# An antibody Fv against an actinomycete helix-turn-helix protein

The target was a helix-turn-helix domain-containing protein from Actinomycetes, possibly represented by a single domain. The site spanned helical surfaces, an adjoining strand and nearby loops, mixing hydrophobic side chains with charges of both signs. All structures and outcomes below were computed, and remain plausible but untested predictions.

Target sequence: MSEAADRNPRVRLTSSSETGRAALATTDAAYYIGLAPATLKKWRVTGDGPPYVKIGTRIVYLVEDLHAWLLAHRIK

Starting Fv: VH: QVQLQHSGGGLEQPGGSLRISCAASGFTVGSSKMSWVRQAPGKGLQWVSTIIPDIDMIHYADSVRGRFTVSRDTSKNMVYLQMNSLRVEDTALYYCVKQEFDDSFWGQGTLVTVSS VL: DIQMTQSPATLSVSPGETVTLSCRASQSIDNDVAWYRHKAGQAPMILVSGEFIRASGAPARFSGSGYGTEFTLTITSLQSEDFAVYYCLQYYIPEPTFGQGTKVEVK

A model of the two together, with the target as the first chain:
């Protein structure tokens, strides 16, 4: 496992047929986890939300990271 | 290169059904956010529906919810819009759209006409 | 439901002019606005999206601005291919909506 890939996850926008990708823009990511987009935007500033990837000025959320973040915040 | 090829348009009566299709090449439909957008004659653009990849989140405009169903066939790399209970106001040029974060790729559109 | 209202409805201008198109949202949408150009006989083309990033292939003469409810698209040095209809789109919620369009036509 490449340490660079783990610490700097890539979002691939592809015109090719093979690459899997589960990356969501802020609005879709918020809907996926049941929150308002404004909440994710605020959390990026405060550092409280799920991990995200920044590529240039673009912000994307990986679906597996959103899922893992939800699981990590389950209350028992 | 990204290409979107439309088919299945035509004439229907109110209350009828029609399925329109979008064949994709140069990318995998199953991993792409895909939308349908329409334009009625002399009118502006109207978003119809979106299917979001990997998690199958599907959203519909209020005007079509319950009547239209978007789906995809990943083995054929196709997106479909099944239109039931058609109304005259559904008459439009229907575009299939591949949506990316900063870009979008549009097919040429297919015409659906609903009249008695 | 979020409504997008564009103004003016029609703008008559000459090539080389700088024009500004307006779009107003019925509620705050931060800056979750995209702009499209739709030339007759062609598919719509995205020009600018969130945080006013120009789309791949969109000419540098297009720029967007705004936050909250008021948004603008500026076209500097208008070219012949820019005589078209322009739409704003909100994507603040998963159900996006287009404005009704602004037609830019040659004077």
């Amino acid at each position: 496992m490449s340490e660079a890939a783990d610490r700097n996850p890539r979002v691939r926008l592809t015109s090719s047929s093979e690459t899997g990708r589960a990356a969501l823009a802020t609005t879709d990511a918020a809907y996926y986890i049941g929150l308002a987009p404004a909440t994710l935007k605020k959390w990026r500033v405060t550092g409280d939300g799920p991990p995200y990837v920044k590529i240039g000025t673009r912000i994307v959320y990986l679906v597996e990271d959103l899922h893992a973040w939800l699981l990590a915040h389950r209350i028992k | 290169q990204v290409q979107l090829q439309h088919s299945g348009g035509g004439l229907e009566q109110p209350g009828g059904s029609l399925r329109i299709s979008c064949a994709a090449s140069g990318f995998t439909v199953g991993s792409s956010k895909m939308s349908w957008v329409r334009q009625a004659p002399g009118k502006g653009l109207q978003w119809v529906s979106t299917i979001i990849p990997d998690i199958d989140m599907i959203h519909y405009a209020d005007s079509v919810r319950g009547r239209f169903t978007v789906s995809r066939d990943t083995s054929k790399n196709m997106v479909y819009l099944q239109m039931n209970s058609l109304r005259v106001e559904d008459t439009a040029l229907y575009y299939c759209v591949k949506q990316e974060f900063d870009d979008s790729f549009w097919g040429q559109g297919t015409l659906v006409t609903v009249s008695s | 439901d979020i409504q997008m209202t564009q103004s003016p409805a029609t703008l008559s201008v000459s090539p080389g002019e700088t024009v500004t198109l307006s779009c107003r949202a019925s509620q705050s949408i931060d800056n979750d606005v995209a702009w499209y150009r739709h030339k007759a006989g062609q598919a719509p083309m995205i020009l600018v999206s969130g945080e006013f990033i120009r789309a791949s292939g969109a000419p540098a003469r297009f720029s967007g601005s705004g936050y909250g409810t008021e948004f603008t698209l500026t076209i500097t040095s208008l070219q012949s291919e820019d005589f078209a209809v322009y739409y704003c789109l909100q994507y603040y919620i998963p159900e996006p909506t287009f404005g009704q369009g602004t037609k830019v036509e040659v004077k």

Numbering is sequential along each chain. Antibody residues are marked VH or VL, and unmarked residues belong to the target. Each mutant was built on, and compared with, the best design so far, called the incumbent.

## The heavy-chain loops and their neighbours

VH I52L + VH D54L + VL I53T replaced residues that lay against Asp28, Ala22 and Thr57, respectively. The mutant was predicted to bind worse. It had no reliable pose, and the loss could not be assigned to one change.

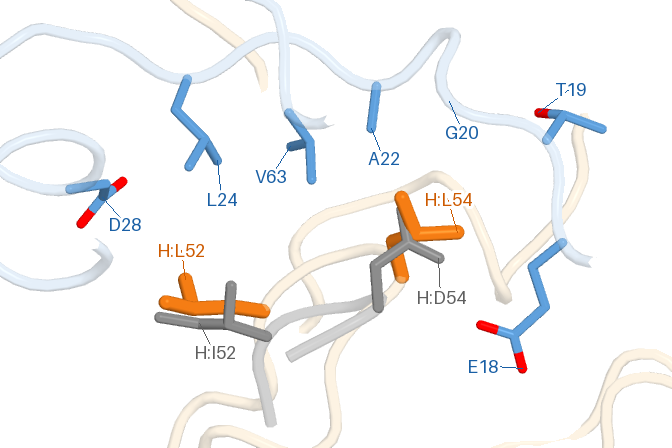
VH I52L + VH D54L near Ala22, Leu24 and Asp28, with old side chains gray, new ones orange and target residues blue. The close-ups each come from a single predicted structure, whose polar contacts are dashed; the text goes by what most predictions agree on, which may be fewer bonds.

VH I52Y, on its own, put an aromatic ring in place of the isoleucine resting on Asp28. Computed binding went down, and the Fv could not be placed with confidence. Tyrosine may have been too large for a space that suited a compact, branched side chain.

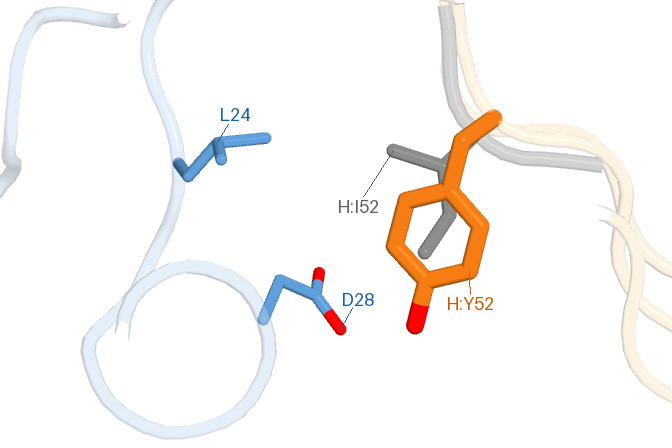
VH I52Y near Leu24 and Asp28, overlaid on the incumbent's pose.

VH D102P + VL D30N + VL I53T altered the aspartates paired with Arg58 and Lys41, and the isoleucine against Thr57. The predicted effect was negative, leaving the docking uncertain. Neutralizing partners of both basic residues was a plausible cause, although proline could also have distorted CDR-H3.

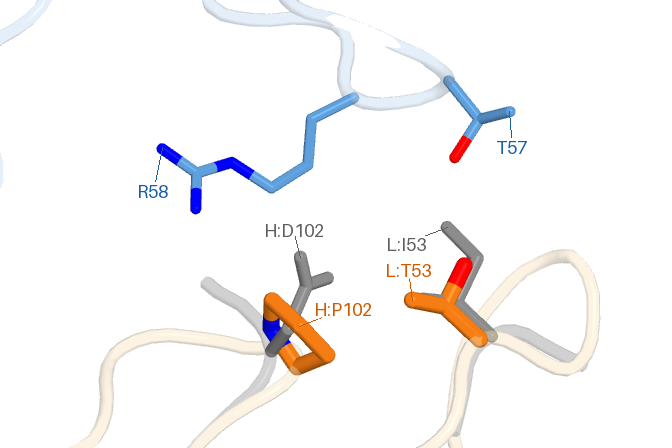
VH D102P + VL I53T near Thr57 and Arg58, overlaid on the incumbent's pose.

In VH S31A + VH D102H + VL P94F, the serine had no steady contact, the aspartate paired with Arg58, and the proline lay against Thr27 and Tyr31. This mutant was inferior by the score and gave no dependable pose. Histidine would complement arginine poorly, and phenylalanine might crowd the helix, but neither was tested alone.

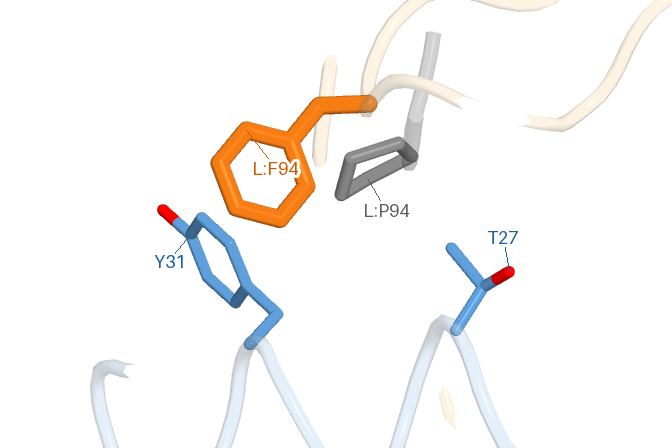
VL P94F near Thr27 and Tyr31, overlaid on the incumbent's pose.

VH D54F exchanged the aspartate against Ala22 for a large hydrophobic residue. It was predicted to destabilize the complex, and no clear binding mode emerged. This position perhaps had too little room for a ring.

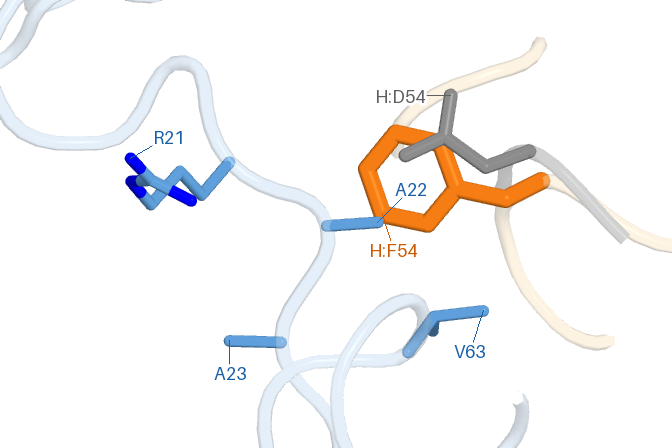
VH D54F near Arg21, Ala22, Ala23 and Val63.

VH F27L + VH S31I + VH K33Q changed two CDR-H1 residues without lasting contacts and the lysine that formed a salt bridge with Asp28. Computed binding fell, with the pose unresolved. Glutamine cannot supply the lysine's charge, a likely cost, though the other changes may have contributed.

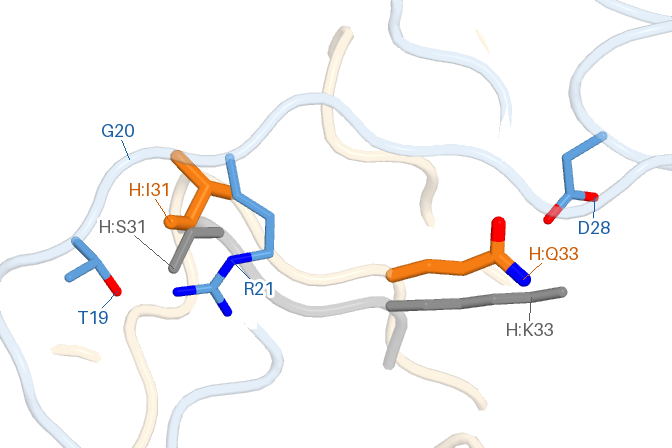
VH S31I + VH K33Q near Thr19, Gly20, Arg21 and Asp28, overlaid on the incumbent's pose.

## CDR-L3 and the helix bearing Thr27

VL Y91R replaced a tyrosine that reached Thr27 through a backbone hydrogen bond. The mutant was predicted to bind worse and lacked a trustworthy pose. A long, positive side chain may have been hard to accommodate facing a surface that carried Lys41 and Arg58.

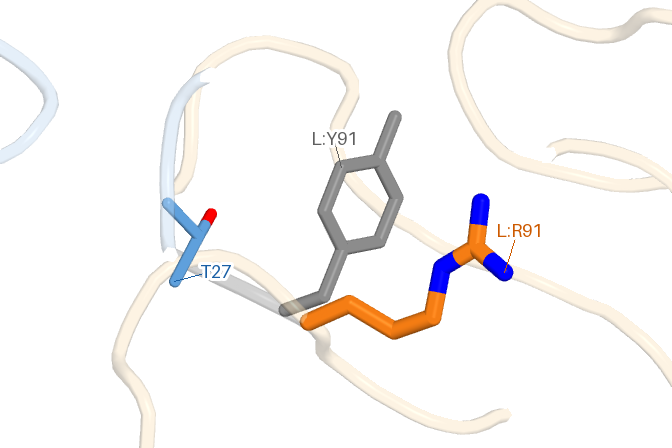
VL Y91R near Thr27.

VL E51I + VL Y91G + VL Y92I changed the same tyrosine, a glutamate that grazed Thr57, and a second tyrosine lightly touching Thr27, Pro37, Ala38 and Lys41. The combination was inferior by the score, and its placement was doubtful. Replacing both rings, one with flexible glycine, may have loosened CDR-L3.

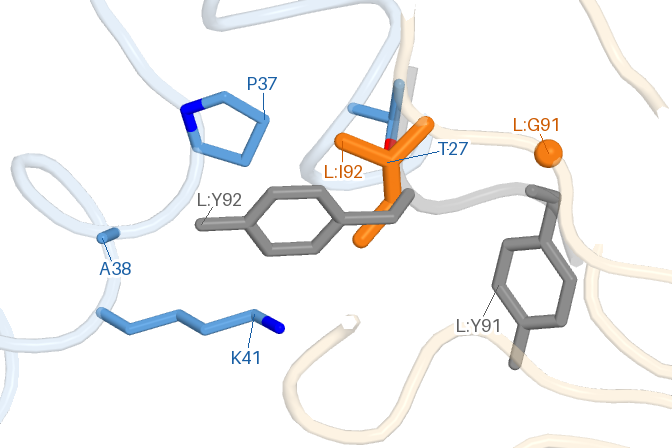
VL Y91G + VL Y92I near Thr27, Pro37, Ala38 and Lys41, overlaid on the incumbent's pose.

VL Y91T put a small, branched residue at the position bonded to Thr27. The predicted effect was positive, and this mutant became the incumbent. The backbone hydrogen bond persisted while the pose shifted. Threonine may have let the loop settle, being less bulky than tyrosine or arginine yet more constrained than glycine.

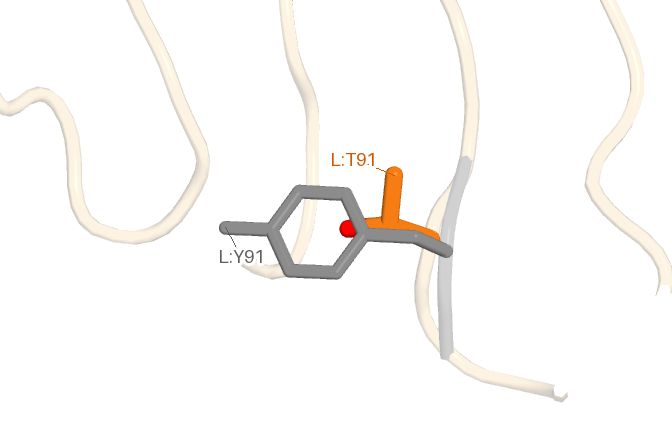
VL Y91T, with the earlier Fv overlaid on the new pose and no target residue close enough to draw.

VL I93Y enlarged a residue that only brushed Thr27. Computed binding was essentially unchanged, so the incumbent stayed. In a shifted pose, the new ring lay against Tyr31 and VL Tyr92 met Pro37, but VH Met57 left Asp28. These gains and losses apparently cancelled.

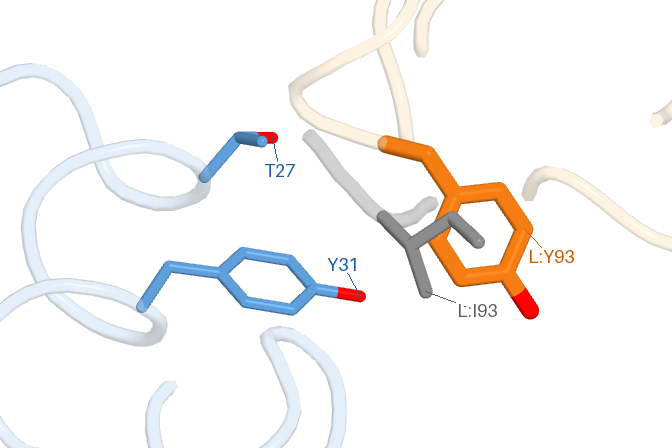
VL I93Y near Thr27 and Tyr31.

VH D56H + VH I58M + VL P94N altered two residues lacking steady contacts and the proline against Thr27 and Tyr31. The mutant was predicted to destabilize the complex and could not be docked convincingly. Losing the proline's rigidity and nonpolar surface was one possible reason, though the VH changes could also have mattered.

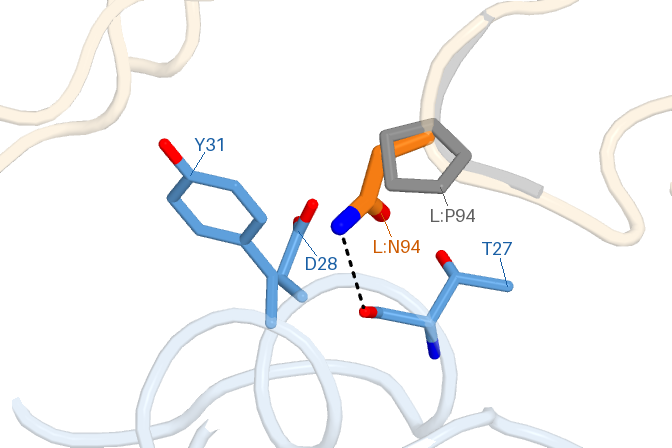
VL P94N near Thr27, Asp28 and Tyr31.

## The edges of the interface

In VH D54A + VL N31D + VL I93Y, the aspartate skimmed Gly20, Arg21 and Ala22, the asparagine had no stable contact, and the isoleucine grazed Thr27. This mutant was predicted to bind better, and all three changes were carried forward. VL Asp31 formed a salt bridge with Lys41, VH Ala54 lightly touched Ser15, Ala22, Leu24 and Val63, and VL Tyr93 made no steady contact.

The pose also moved. Arg58 gained a backbone hydrogen bond with VL Gly50 and a salt bridge with VL Glu51, and VL Tyr92 reached Pro37. Meanwhile, VL Tyr92 and VL Pro94 lost contacts with Thr27, as did VH Met57 with Asp28. Better charge pairing plausibly outweighed these losses, but no single change could be credited.

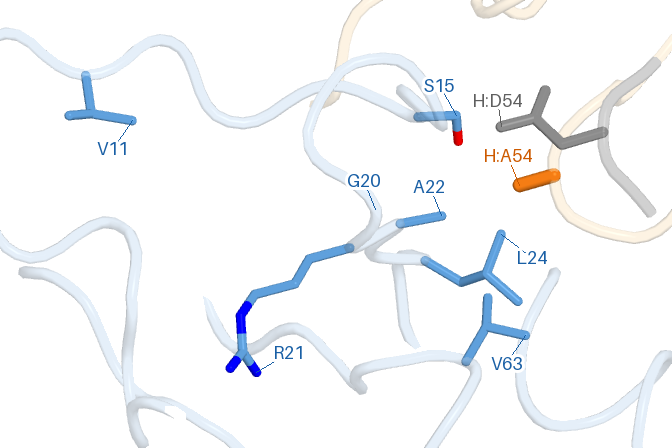
VH D54A near Ser15, Gly20, Arg21, Ala22, Leu24 and Val63.

VL I29V shortened a CDR-L1 residue that had no regular contact with the target. The result was superior by the score and became the incumbent. The valine made no steady contact either, but VL Ile53 now lay against Thr57, while VL Tyr92 rested on Ala38 and formed a backbone hydrogen bond with Tyr31. The benefit was probably indirect, through a repacking of neighbouring loops.

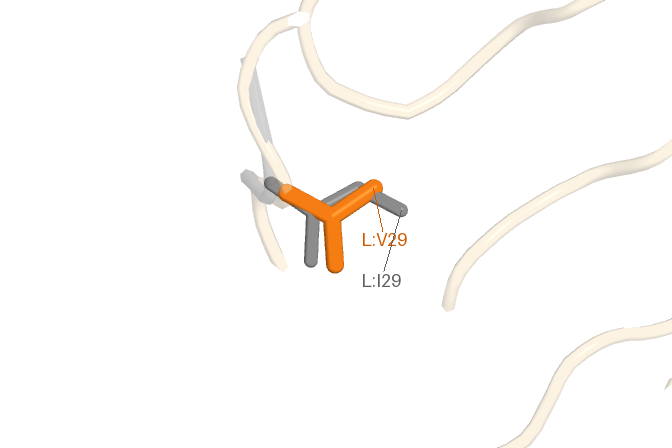
VL I29V, with no target residue close enough to draw.

VH G30S added a small polar side chain at another position without steady contact. The predicted effect was neutral, and the change was not kept. Although the pose shifted, the serine found no lasting partner.

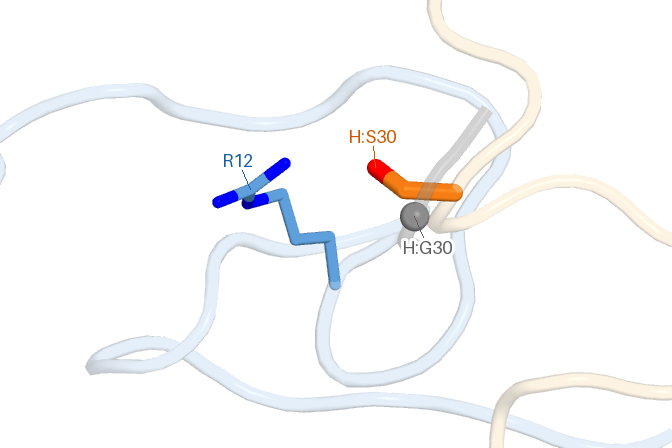
VH G30S near Arg12.

## The hydrophobic patch and CDR-H3

VH I55V + VH D102E + VL E51A changed the isoleucine against Leu24, Tyr32 and Val63, and both acids paired with Arg58. Computed binding went down. VH Val55 and VH Glu102 preserved the old contacts, but VL Ala51 made none that held. As the pose moved, VH Met57 gained Tyr32, while VH Phe101 lost Ala23 and Leu24, and VL Asp32 lost Thr27. The missing salt bridge and reduced packing were both likely costs.

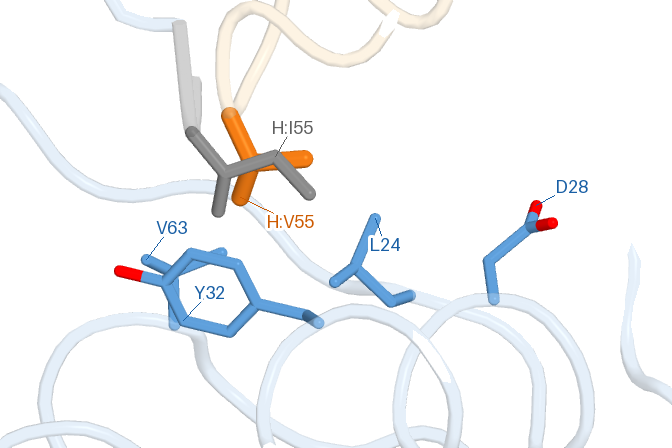
VH I55V near Leu24, Asp28, Tyr32 and Val63.

VH E100W replaced a glutamate lying against Thr14. The mutant was predicted to bind worse. The tryptophan merely grazed Arg58, the pose shifted, and VL Ile53 parted from Thr57. Its bulk seemingly displaced existing contacts without supplying good new ones.

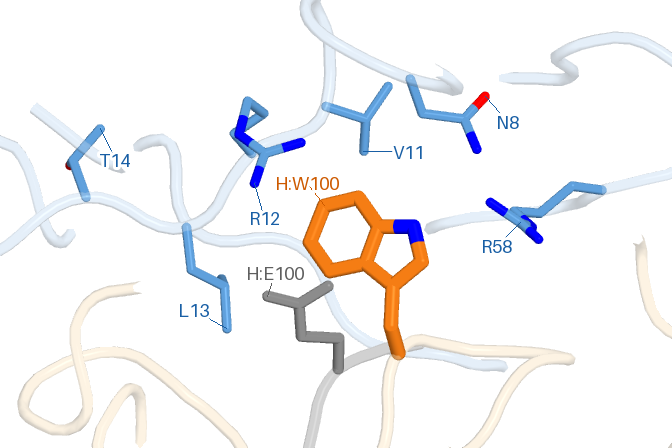
VH E100W near Arg12, Leu13, Thr14 and Arg58.

## The complex and the target's requirements

The best design carried VH D54A + VL I29V + VL N31D + VL Y91T + VL I93Y. It was far superior to the starting Fv by the score, although its predicted interface was only moderately confident.

Final Fv: VH: QVQLQHSGGGLEQPGGSLRISCAASGFTVGSSKMSWVRQAPGKGLQWVSTIIPAIDMIHYADSVRGRFTVSRDTSKNMVYLQMNSLRVEDTALYYCVKQEFDDSFWGQGTLVTVSS VL: DIQMTQSPATLSVSPGETVTLSCRASQSVDDDVAWYRHKAGQAPMILVSGEFIRASGAPARFSGSGYGTEFTLTITSLQSEDFAVYYCLQTYYPEPTFGQGTKVEVK

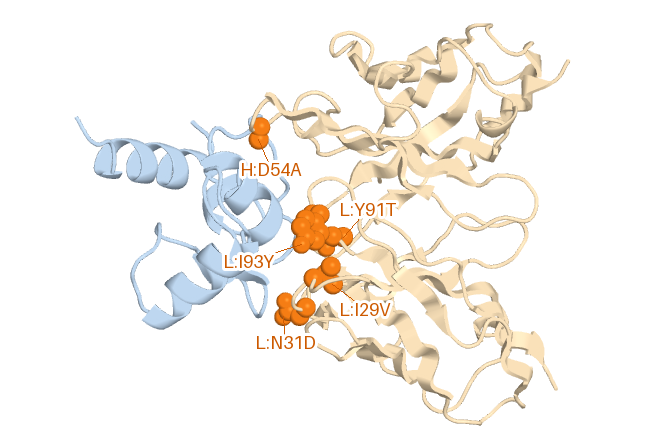
The whole complex, with the target pale blue, the Fv pale orange and side chains differing from the start as orange spheres.

The predictions favored complementary charges: aspartates at VL 30, 31 and 32 around Lys41, acids at VH 102 and VL 51 for Arg58, and lysine at VH 33 for Asp28. Nonpolar packing came from VH Ile55 on Leu24, Tyr32 and Val63, and from VH Phe101 on Ala23 to Ala25, Arg58 and Val60. VH Ile52 covered Asp28, and VL Ile53 covered Thr57 and Arg58. On the helices, VL Tyr92 met Tyr31, Pro37 and Ala38, with VL Pro94 also against Tyr31. VH Ser31 and VH Glu100 held the loop at Ser16 and Thr14.

Compact side chains were favored at VL 91 and VL 29, and possibly at VH 54. The predictions argued against large aromatic rings at VH 52, 54 and 100, and against arginine at VL 91. They also discouraged removing salt bridges or VL Pro94, although those changes were tested only in combination with others.